The target is P2X purinoreceptor 7 intracellular domain-containing protein, from Pelobatoidea.

Target sequence: MINQPTVYLDPLLTDPRCDPREVQQAAVEEEERLSNTDWCICGKCVQMPTTEESVCCHEFQNIKEKFGEDTKCICEDPYVQESLVDREITIQLYRYGMSFLRKRFRSVAQMKESDFRKTAYRAFTMWVYGYLGPRRRRPIPACVVKHIREAFPSPDNTYMGFIYANSDGNAVDFY

Starting binder sequence: SYLEIIKRELEELLANILAILARKKKEKMAQLKAEFANGKVTLKQFKQNAKNIVNWHATMVRASTKIVGKMWKQHQ

Folding the sequences together gives this model.
Amino acid sequence: MINQPTVYLDPLLTDPRCDPREVQQAAVEEEERLSNTDWCICGKCVQMPTTEESVCCHEFQNIKEKFGEDTKCICEDPYVQESLVDREITIQLYRYGMSFLRKRFRSVAQMKESDFRKTAYRAFTMWVYGYLGPRRRRPIPACVVKHIREAFPSPDNTYMGFIYANSDGNAVDFY
Amino acid sequence: SYLEIIKRELEELLANILAILARKKKEKMAQLKAEFANGKVTLKQFKQNAKNIVNWHATMVRASTKIVGKMWKQHQ
Repeated sequence: MINQPTVYLDPLLTDPRCDPREVQQAAVEEEERLSNTDWCICGKCVQMPTTEESVCCHEFQNIKEKFGEDTKCICEDPYVQESLVDREITIQLYRYGMSFLRKRFRSVAQMKESDFRKTAYRAFTMWVYGYLGPRRRRPIPACVVKHIREAFPSPDNTYMGFIYANSDGNAVDFY
Repeated sequence: SYLEIIKRELEELLANILAILARKKKEKMAQLKAEFANGKVTLKQFKQNAKNIVNWHATMVRASTKIVGKMWKQHQ
């Protein structure tokens, strides 16, 4: 059992290409975040297999900026509740990736749930931060990951999870 | 130009998303009107629920427009 800290000092935040409005990711902290959700203030997070994934939406300044007065969790935002996990909208975003990004994508008729999840993860990141570029990835709050996985479940309940930007970009289902 | 192609693709993407949202708004309104006609909601509830549907739609349009706008900015 491993519990890693989620508060980071991300050296890419000093990169002049960084959007200055981006929330600094929490530095990696103690292993105590694994096997529990005590770090969650919003009440909607679930246990995650790594410390990097064990993060609450309240730990991200860019996400907190989207809260309304009575918002306790970013999943209460109508965009997250409905648009982010809407299959028709997700298909449109997937089509854009097919036609413009020139990556090898399955046809729309052959989309798997992992294609929906990957598209939704990236749509959330774009909604919060804008385009981060190929060398930057940010964890997504566990509550949002849960929401996306509930809408687009894996048949065998396996998921890739968060992968730092130096990983192979062709893997399905990561954020 | 390459940027003109990107702009056209993003305009088409946004138009497709907005069309989906417009259709969903119509479906929500039609369902609400049916509930009112069948006596399932009062006039006061109908008016409030109609306002909520309009506000929902406006919120979704703003979010979608913002996302596509951010996509455009990243190419410039």

Every structure and every verdict on binding here comes from computation, not from experiment.

## Mutant 1: Ile67→Leu

Ile67, in the binder's second helix, rests against target Tyr79 and Trp127. What does its isomer leucine do there?

Prediction: The modelled interaction gets stronger, and this mutant becomes the template, the best design so far, on which the next swap is made. Leu67 keeps target Trp127 and trades Tyr79 for Leu93 and Met126. Branching farther from the backbone probably suits this hydrophobic patch.

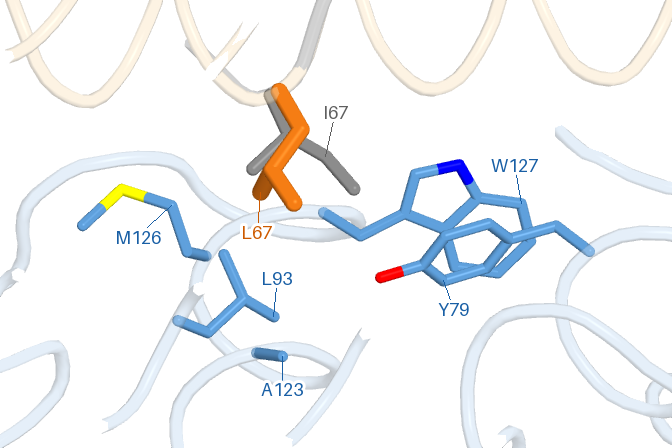
Ile67→Leu, with the old side chain gray, the new one orange, and target Tyr79, Leu93, Ala123, Met126 and Trp127 blue. Each close-up shows one of several predicted models, with close polar atoms joined by dashes; a bond that most other predictions lack is treated as absent in the text.

## Mutant 2: Ile20→Trp

In the binder's first helix, Ile20 lies against target Glu88 and Ile89. How does tryptophan compare?

Prediction: Predicted affinity falls sharply, and the template stays. The mutant cannot be placed reliably on the target, so its contacts are unknown. The indole ring may be too large for the space.

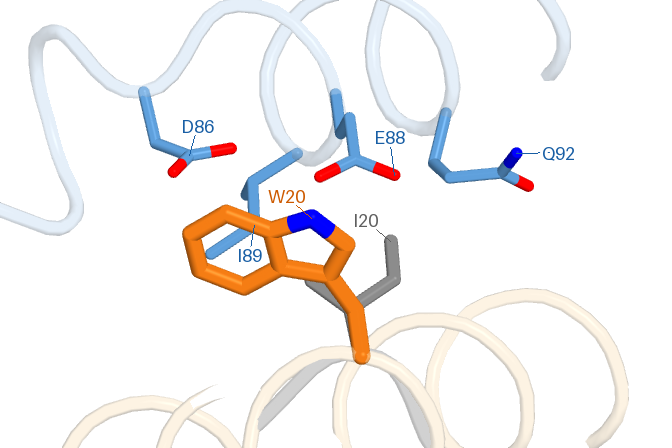
Ile20→Trp, laid onto the template's pose, with target Asp86, Glu88, Ile89 and Gln92.

## Mutant 3: Lys28→Ile

Binder Lys28, in the first helix, forms a salt bridge with target Glu82. What follows a swap to isoleucine?

Prediction: The modelled interaction gets weaker, so Lys28 is retained. Ile28 has no lasting contact with the target, while binder Glu9 picks up target Phe100. The lost charge pair likely outweighs that gain.

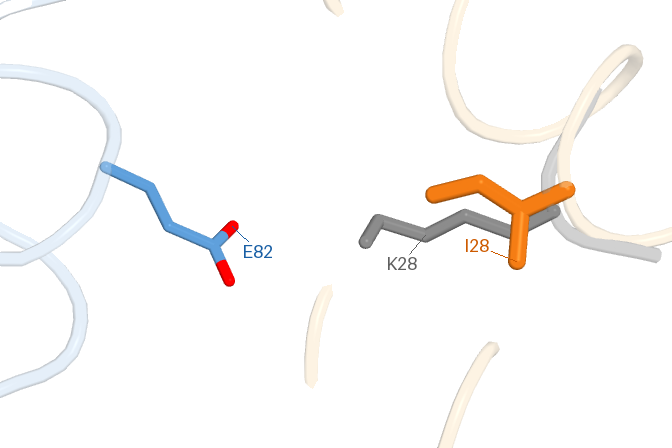
Lys28→Ile with target Glu82.

## Mutant 4: Lys66→Glu

Binder Lys66, in the second helix, sits near a target lysine that is also numbered 66. What happens when the binder's charge is reversed?

Prediction: Predicted affinity rises, and the swap joins the template. Binder Glu66 forms a salt bridge with target Lys66, presumably turning repulsion into attraction.

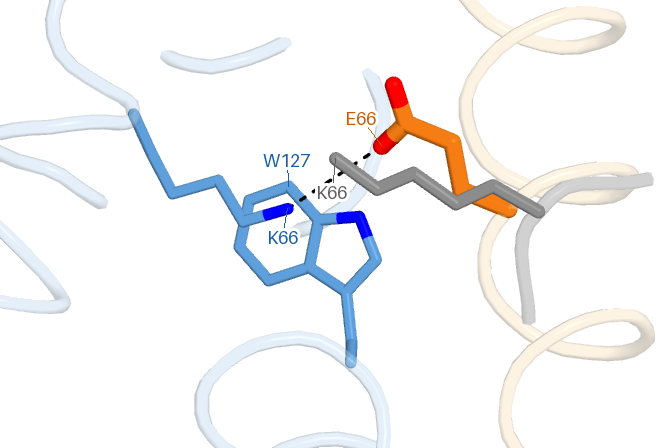
Binder Lys66→Glu with target Lys66 and Trp127.

## Mutant 5: Ile6→Val

Early in the binder's first helix, Ile6 only grazes target Tyr96. Does shortening it to valine matter?

Prediction: Predicted affinity is about the same, and the template keeps Ile6. Val6 meets target Phe100, so one peripheral contact may simply stand in for another.

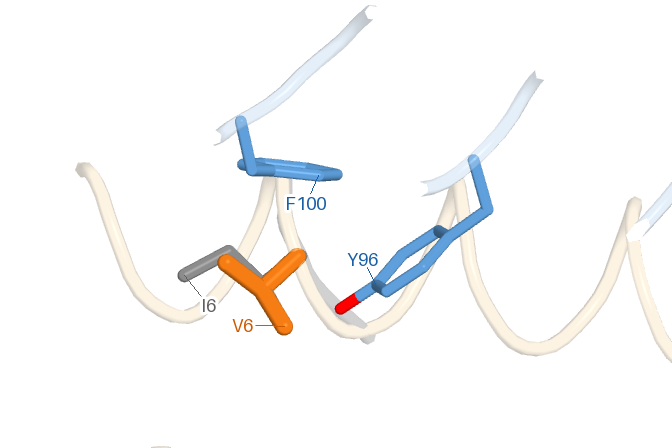
Ile6→Val with target Tyr96 and Phe100.

## Mutant 6: Ala30→Glu

Ala30, in the binder's first helix, has no regular partner on the target. What does a negative charge do here?

Prediction: The modelled interaction hardly changes, and the swap is not kept. Glu30 finds no partner either, probably being too distant for its charge to count.

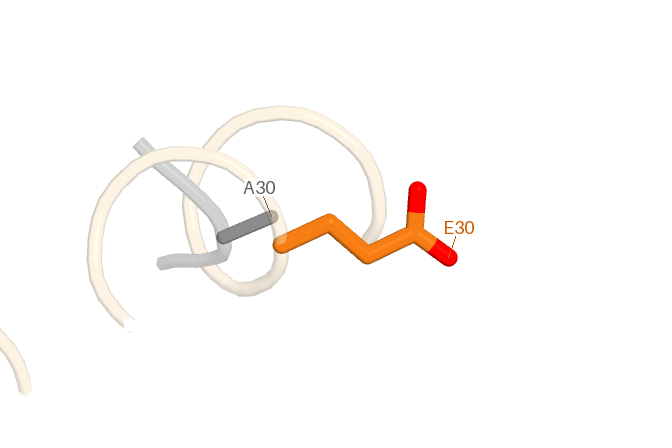
Ala30→Glu, with no target residue near enough to draw.

## Mutant 7: Lys47→Glu

Binder Lys47, in the second helix, makes no sustained contact with the target. How does this charge reversal fare?

Prediction: Predicted affinity holds about level, leaving the template as it is. Glu47 also stays clear of the target, which suggests that the benefit at binder position 66 comes from local pairing rather than overall charge.

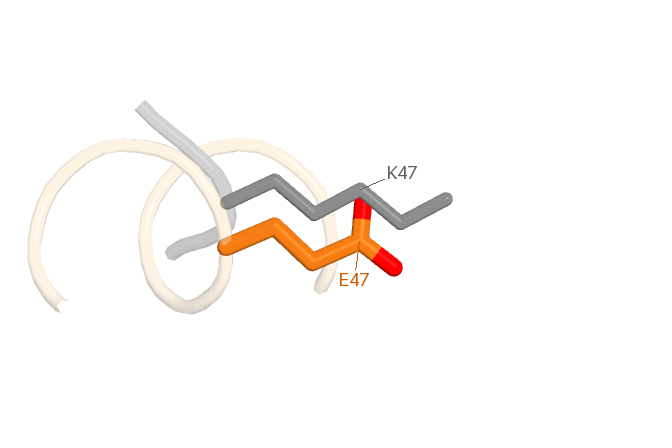
Lys47→Glu, with no target residue within drawing range.

## Mutant 8: Ala63→Leu

Ala63, in the binder's second helix, touches target Tyr79. What comes of a larger hydrophobic side chain?

Prediction: The modelled interaction gets much weaker, and the swap is dropped. Leu63 still touches target Tyr79, but binder Ile20 loses target Ile89, binder Leu67 loses target Trp127, and the salt bridge from binder Glu66 breaks. Leucine's forked bulk may wedge the surfaces apart.

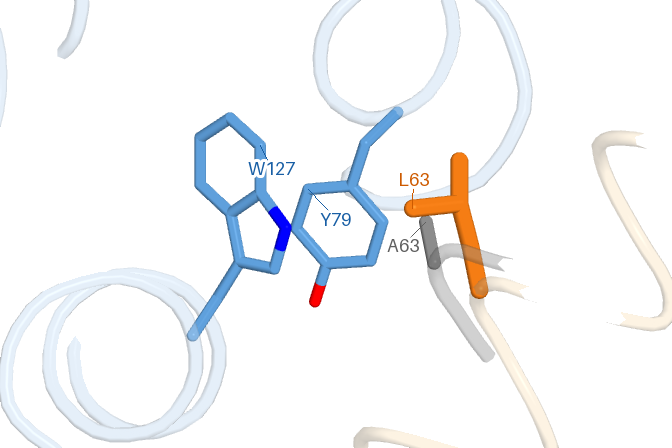
Ala63→Leu with target Tyr79 and Trp127.

## Mutant 9: Leu10→Pro

Binder Leu10 leans on target Tyr96 from the first helix. What is the effect of proline?

Prediction: Predicted affinity falls, so Leu10 stays. Pro10 still meets target Tyr96, and the contacts alone do not explain the loss. Proline lacks the backbone amide hydrogen used in helical hydrogen bonds, so it may unsettle the helix.

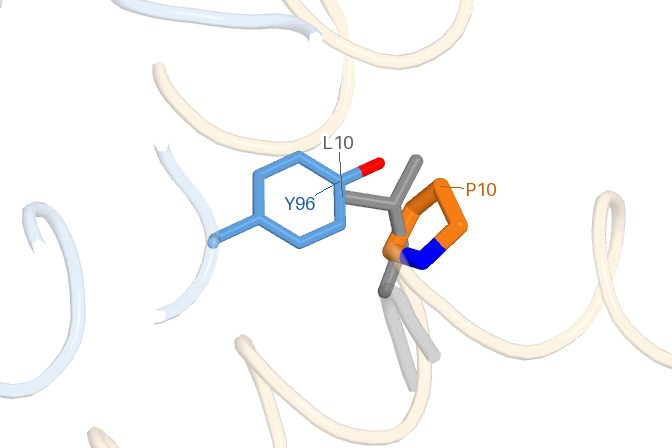
Leu10→Pro with target Tyr96.

## Mutant 10: Gln74→Asn

Near the end of the binder's second helix, Gln74 contacts target Tyr131. Does a shorter amide make a difference?

Prediction: There is little change in predicted affinity, and the template stands. Asn74 still reaches target Tyr131, so either length seems adequate.

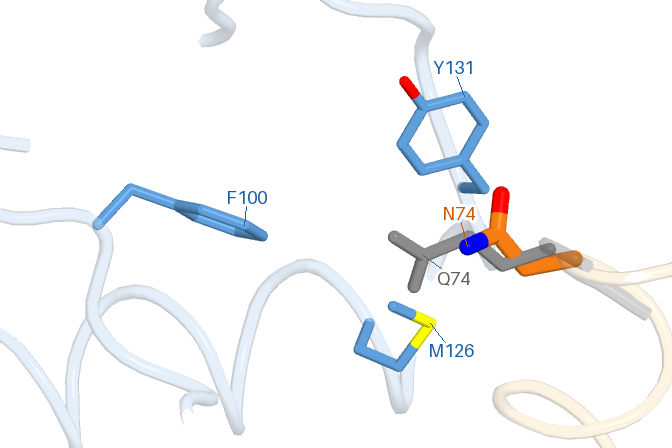
Gln74→Asn with target Phe100, Met126 and Tyr131.

## Mutant 11: Leu21→His

Leu21, in the binder's first helix, just brushes target Ile89. How does a polar ring fare in its place?

Prediction: The modelled interaction is about as strong as before, and Leu21 remains. His21 sits against target Ile89 and hydrogen-bonds to target Ser83. The new bond may only repay the cost of stripping water from these polar groups.

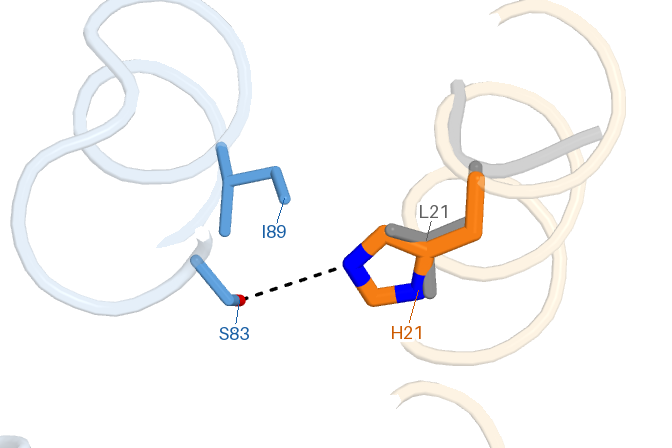
Leu21→His with target Ser83 and Ile89.

## Mutant 12: Leu13→Gly

Binder Leu13, in the first helix, nestles among target Gln92, Leu93 and Tyr96. What happens without its side chain?

Prediction: Predicted affinity falls steeply, and the template keeps Leu13. Gly13 scarcely reaches target Tyr96. Binder Leu10 and Met71 lose that tyrosine, and binder Leu67 loses target Trp127. New contacts appear, from binder Ile17 to target Gln92 and Leu93 and from binder Met71 to target Phe100. Glycine likely leaves a cavity and loosens the helix, at a cost this repacking cannot cover.

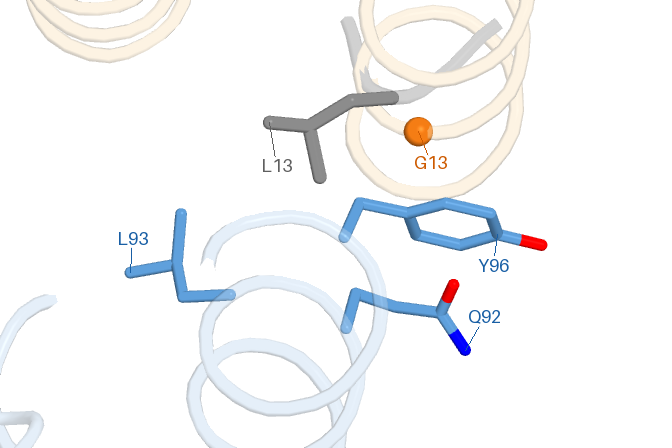
Leu13→Gly with target Gln92, Leu93 and Tyr96.

## Mutant 13: Leu67→Phe

In the template's second helix, Leu67 contacts target Leu93, Met126 and Trp127. What does an aromatic ring do in this patch?

Prediction: The result is a weaker modelled interaction, so leucine stays. Phe67 keeps those partners and adds target Ala123, but the salt bridge between binder Glu66 and target Lys66 disappears. Fitting the ring in may push the neighbouring glutamate out of position.

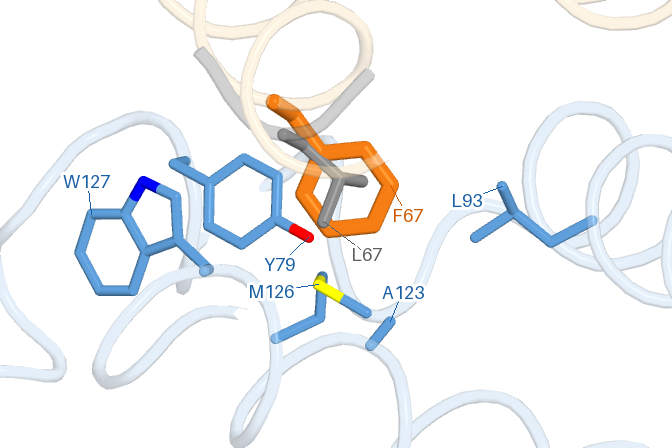
Leu67→Phe with target Tyr79, Leu93, Ala123, Met126 and Trp127.

## Mutant 14: Trp56→Gly

Trp56, in the binder's second helix, lies against target Glu82 and hydrogen-bonds to it. What does a swap to glycine bring?

Prediction: The modelled interaction gets stronger, and Gly56 enters the template. It only skims target Pro78, but new packing appears between binder Lys24 and target Asp86, binder Ala63 and target Trp127, and binder Leu67 and target Ala123. Removing the bulky ring plausibly lets both helices settle closer.

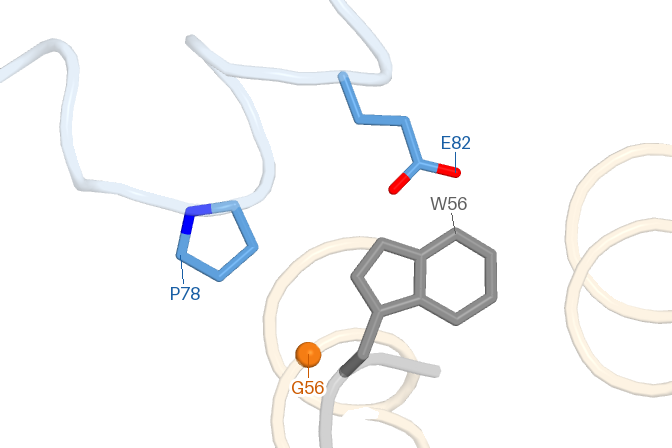
Trp56→Gly with target Pro78 and Glu82.

## Mutant 15: Ile17→Leu

Binder Ile17, in the first helix, touches target Ile89. Does moving its branch point matter?

Prediction: Predicted affinity barely moves, and the swap is set aside. Leu17 holds target Ile89 and adds Gln92, while binder Leu21 loses its contact with Ile89. Gain and loss appear to cancel.

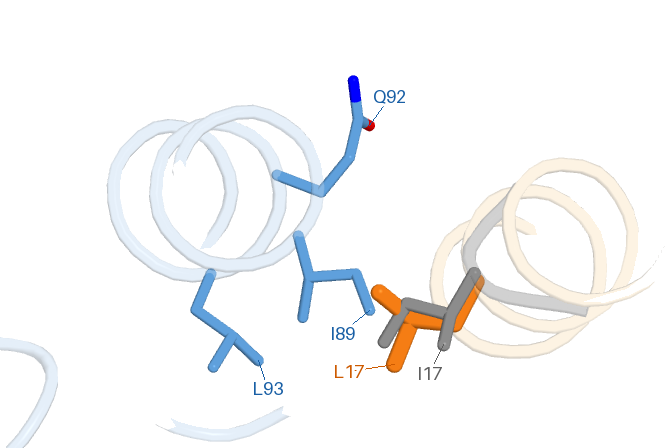
Ile17→Leu with target Ile89, Gln92 and Leu93.

## Mutant 16: Ala63→Arg

Ala63, in the template's second helix, now touches both target Tyr79 and Trp127. How does arginine compare?

Prediction: The modelled interaction is essentially unchanged, and alanine stays. Arg63 keeps both aromatic partners, forms a salt bridge with target Asp77 and hydrogen-bonds to the backbone of target Lys66. Binder Glu66 also gains packing and a hydrogen bond with target Trp127. Unlike leucine, flexible arginine may thread out to polar partners that roughly pay for its bulk. Leucine was tried with binder Trp56 still present, however, so the comparison is imperfect.

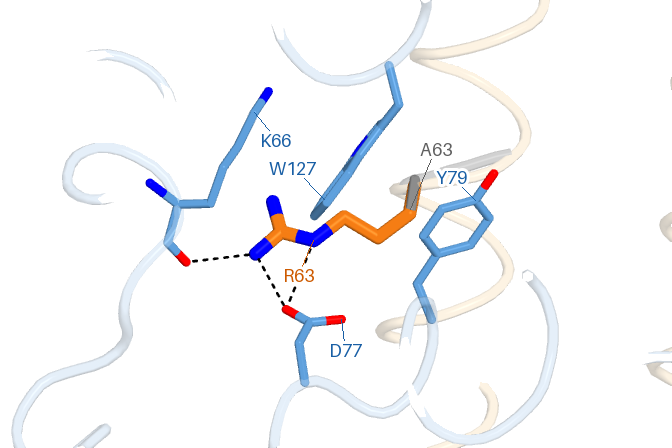
Ala63→Arg with target Lys66, Asp77, Tyr79 and Trp127.

## Mutant 17: Met60→Gln

Binder Met60, in the second helix, lies across target Pro78, Glu82 and Ser83. What does a polar side chain of similar length do?

Prediction: Predicted affinity stays roughly where it is, and the template keeps Met60. Gln60 still rests on target Pro78 and Glu82 and now hydrogen-bonds to Ser83. This partly polar surface seems to accept either chemistry.

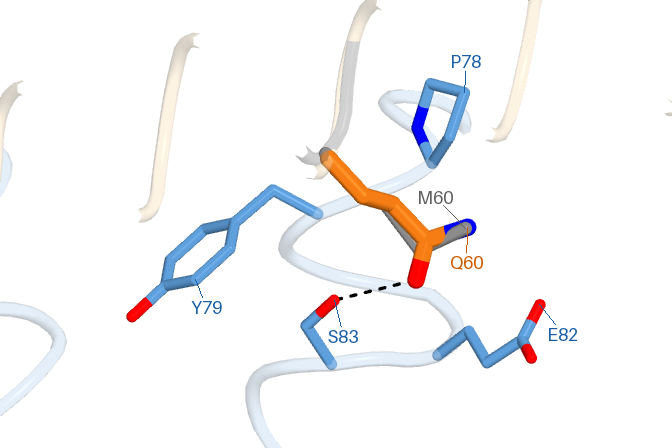
Met60→Gln with target Pro78, Tyr79, Glu82 and Ser83.

## What the target wants from a binder

The best design overall is mutant 14, which carries Trp56→Gly/Lys66→Glu/Ile67→Leu. Its predicted affinity is far above that of the start, and its interface is modelled with confidence.

Final binder sequence: SYLEIIKRELEELLANILAILARKKKEKMAQLKAEFANGKVTLKQFKQNAKNIVNGHATMVRASTELVGKMWKQHQ

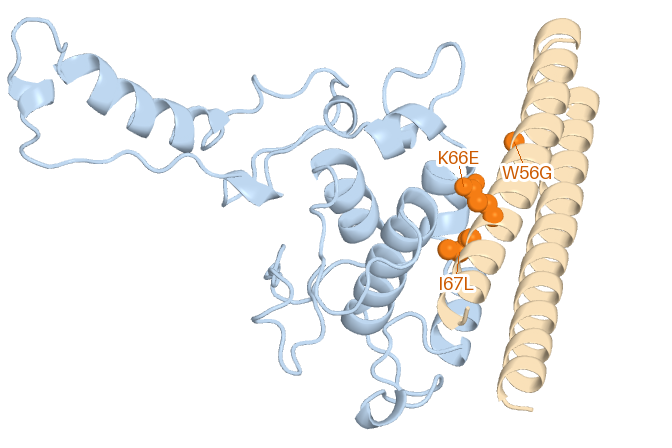
The final complex, with the target pale blue, the binder pale orange, and Trp56→Gly/Lys66→Glu/Ile67→Leu marked by orange spheres.

The predictions favor a hydrophobic core of medium-sized side chains, with binder Leu13 against target Gln92, Leu93 and Tyr96, binder Ile20 against target Glu88 and Ile89, and binder Leu10 on target Tyr96. At binder position 67, facing target Leu93, Ala123, Met126 and Trp127, they prefer leucine to isoleucine or phenylalanine. They also prefer glycine to tryptophan at binder position 56, while alanine suffices at 63 and arginine is tolerated there.

Around this core they favor complementary charges, with binder Lys28 facing target Glu82 and binder Glu66 facing target Lys66. Binder Arg23 and Lys24 also pair with the target's acidic Asp86 and Glu88 patch, though no swap tests them. The swaps tried at binder positions 6, 17, 21, 30, 47, 60 and 74 make little predicted difference, even when they add a hydrogen bond.

In the binder, the predictions argue against tryptophan at 20, leucine at 63, proline at 10 and glycine at 13, and against giving up the positive charge at 28 or keeping one at 66.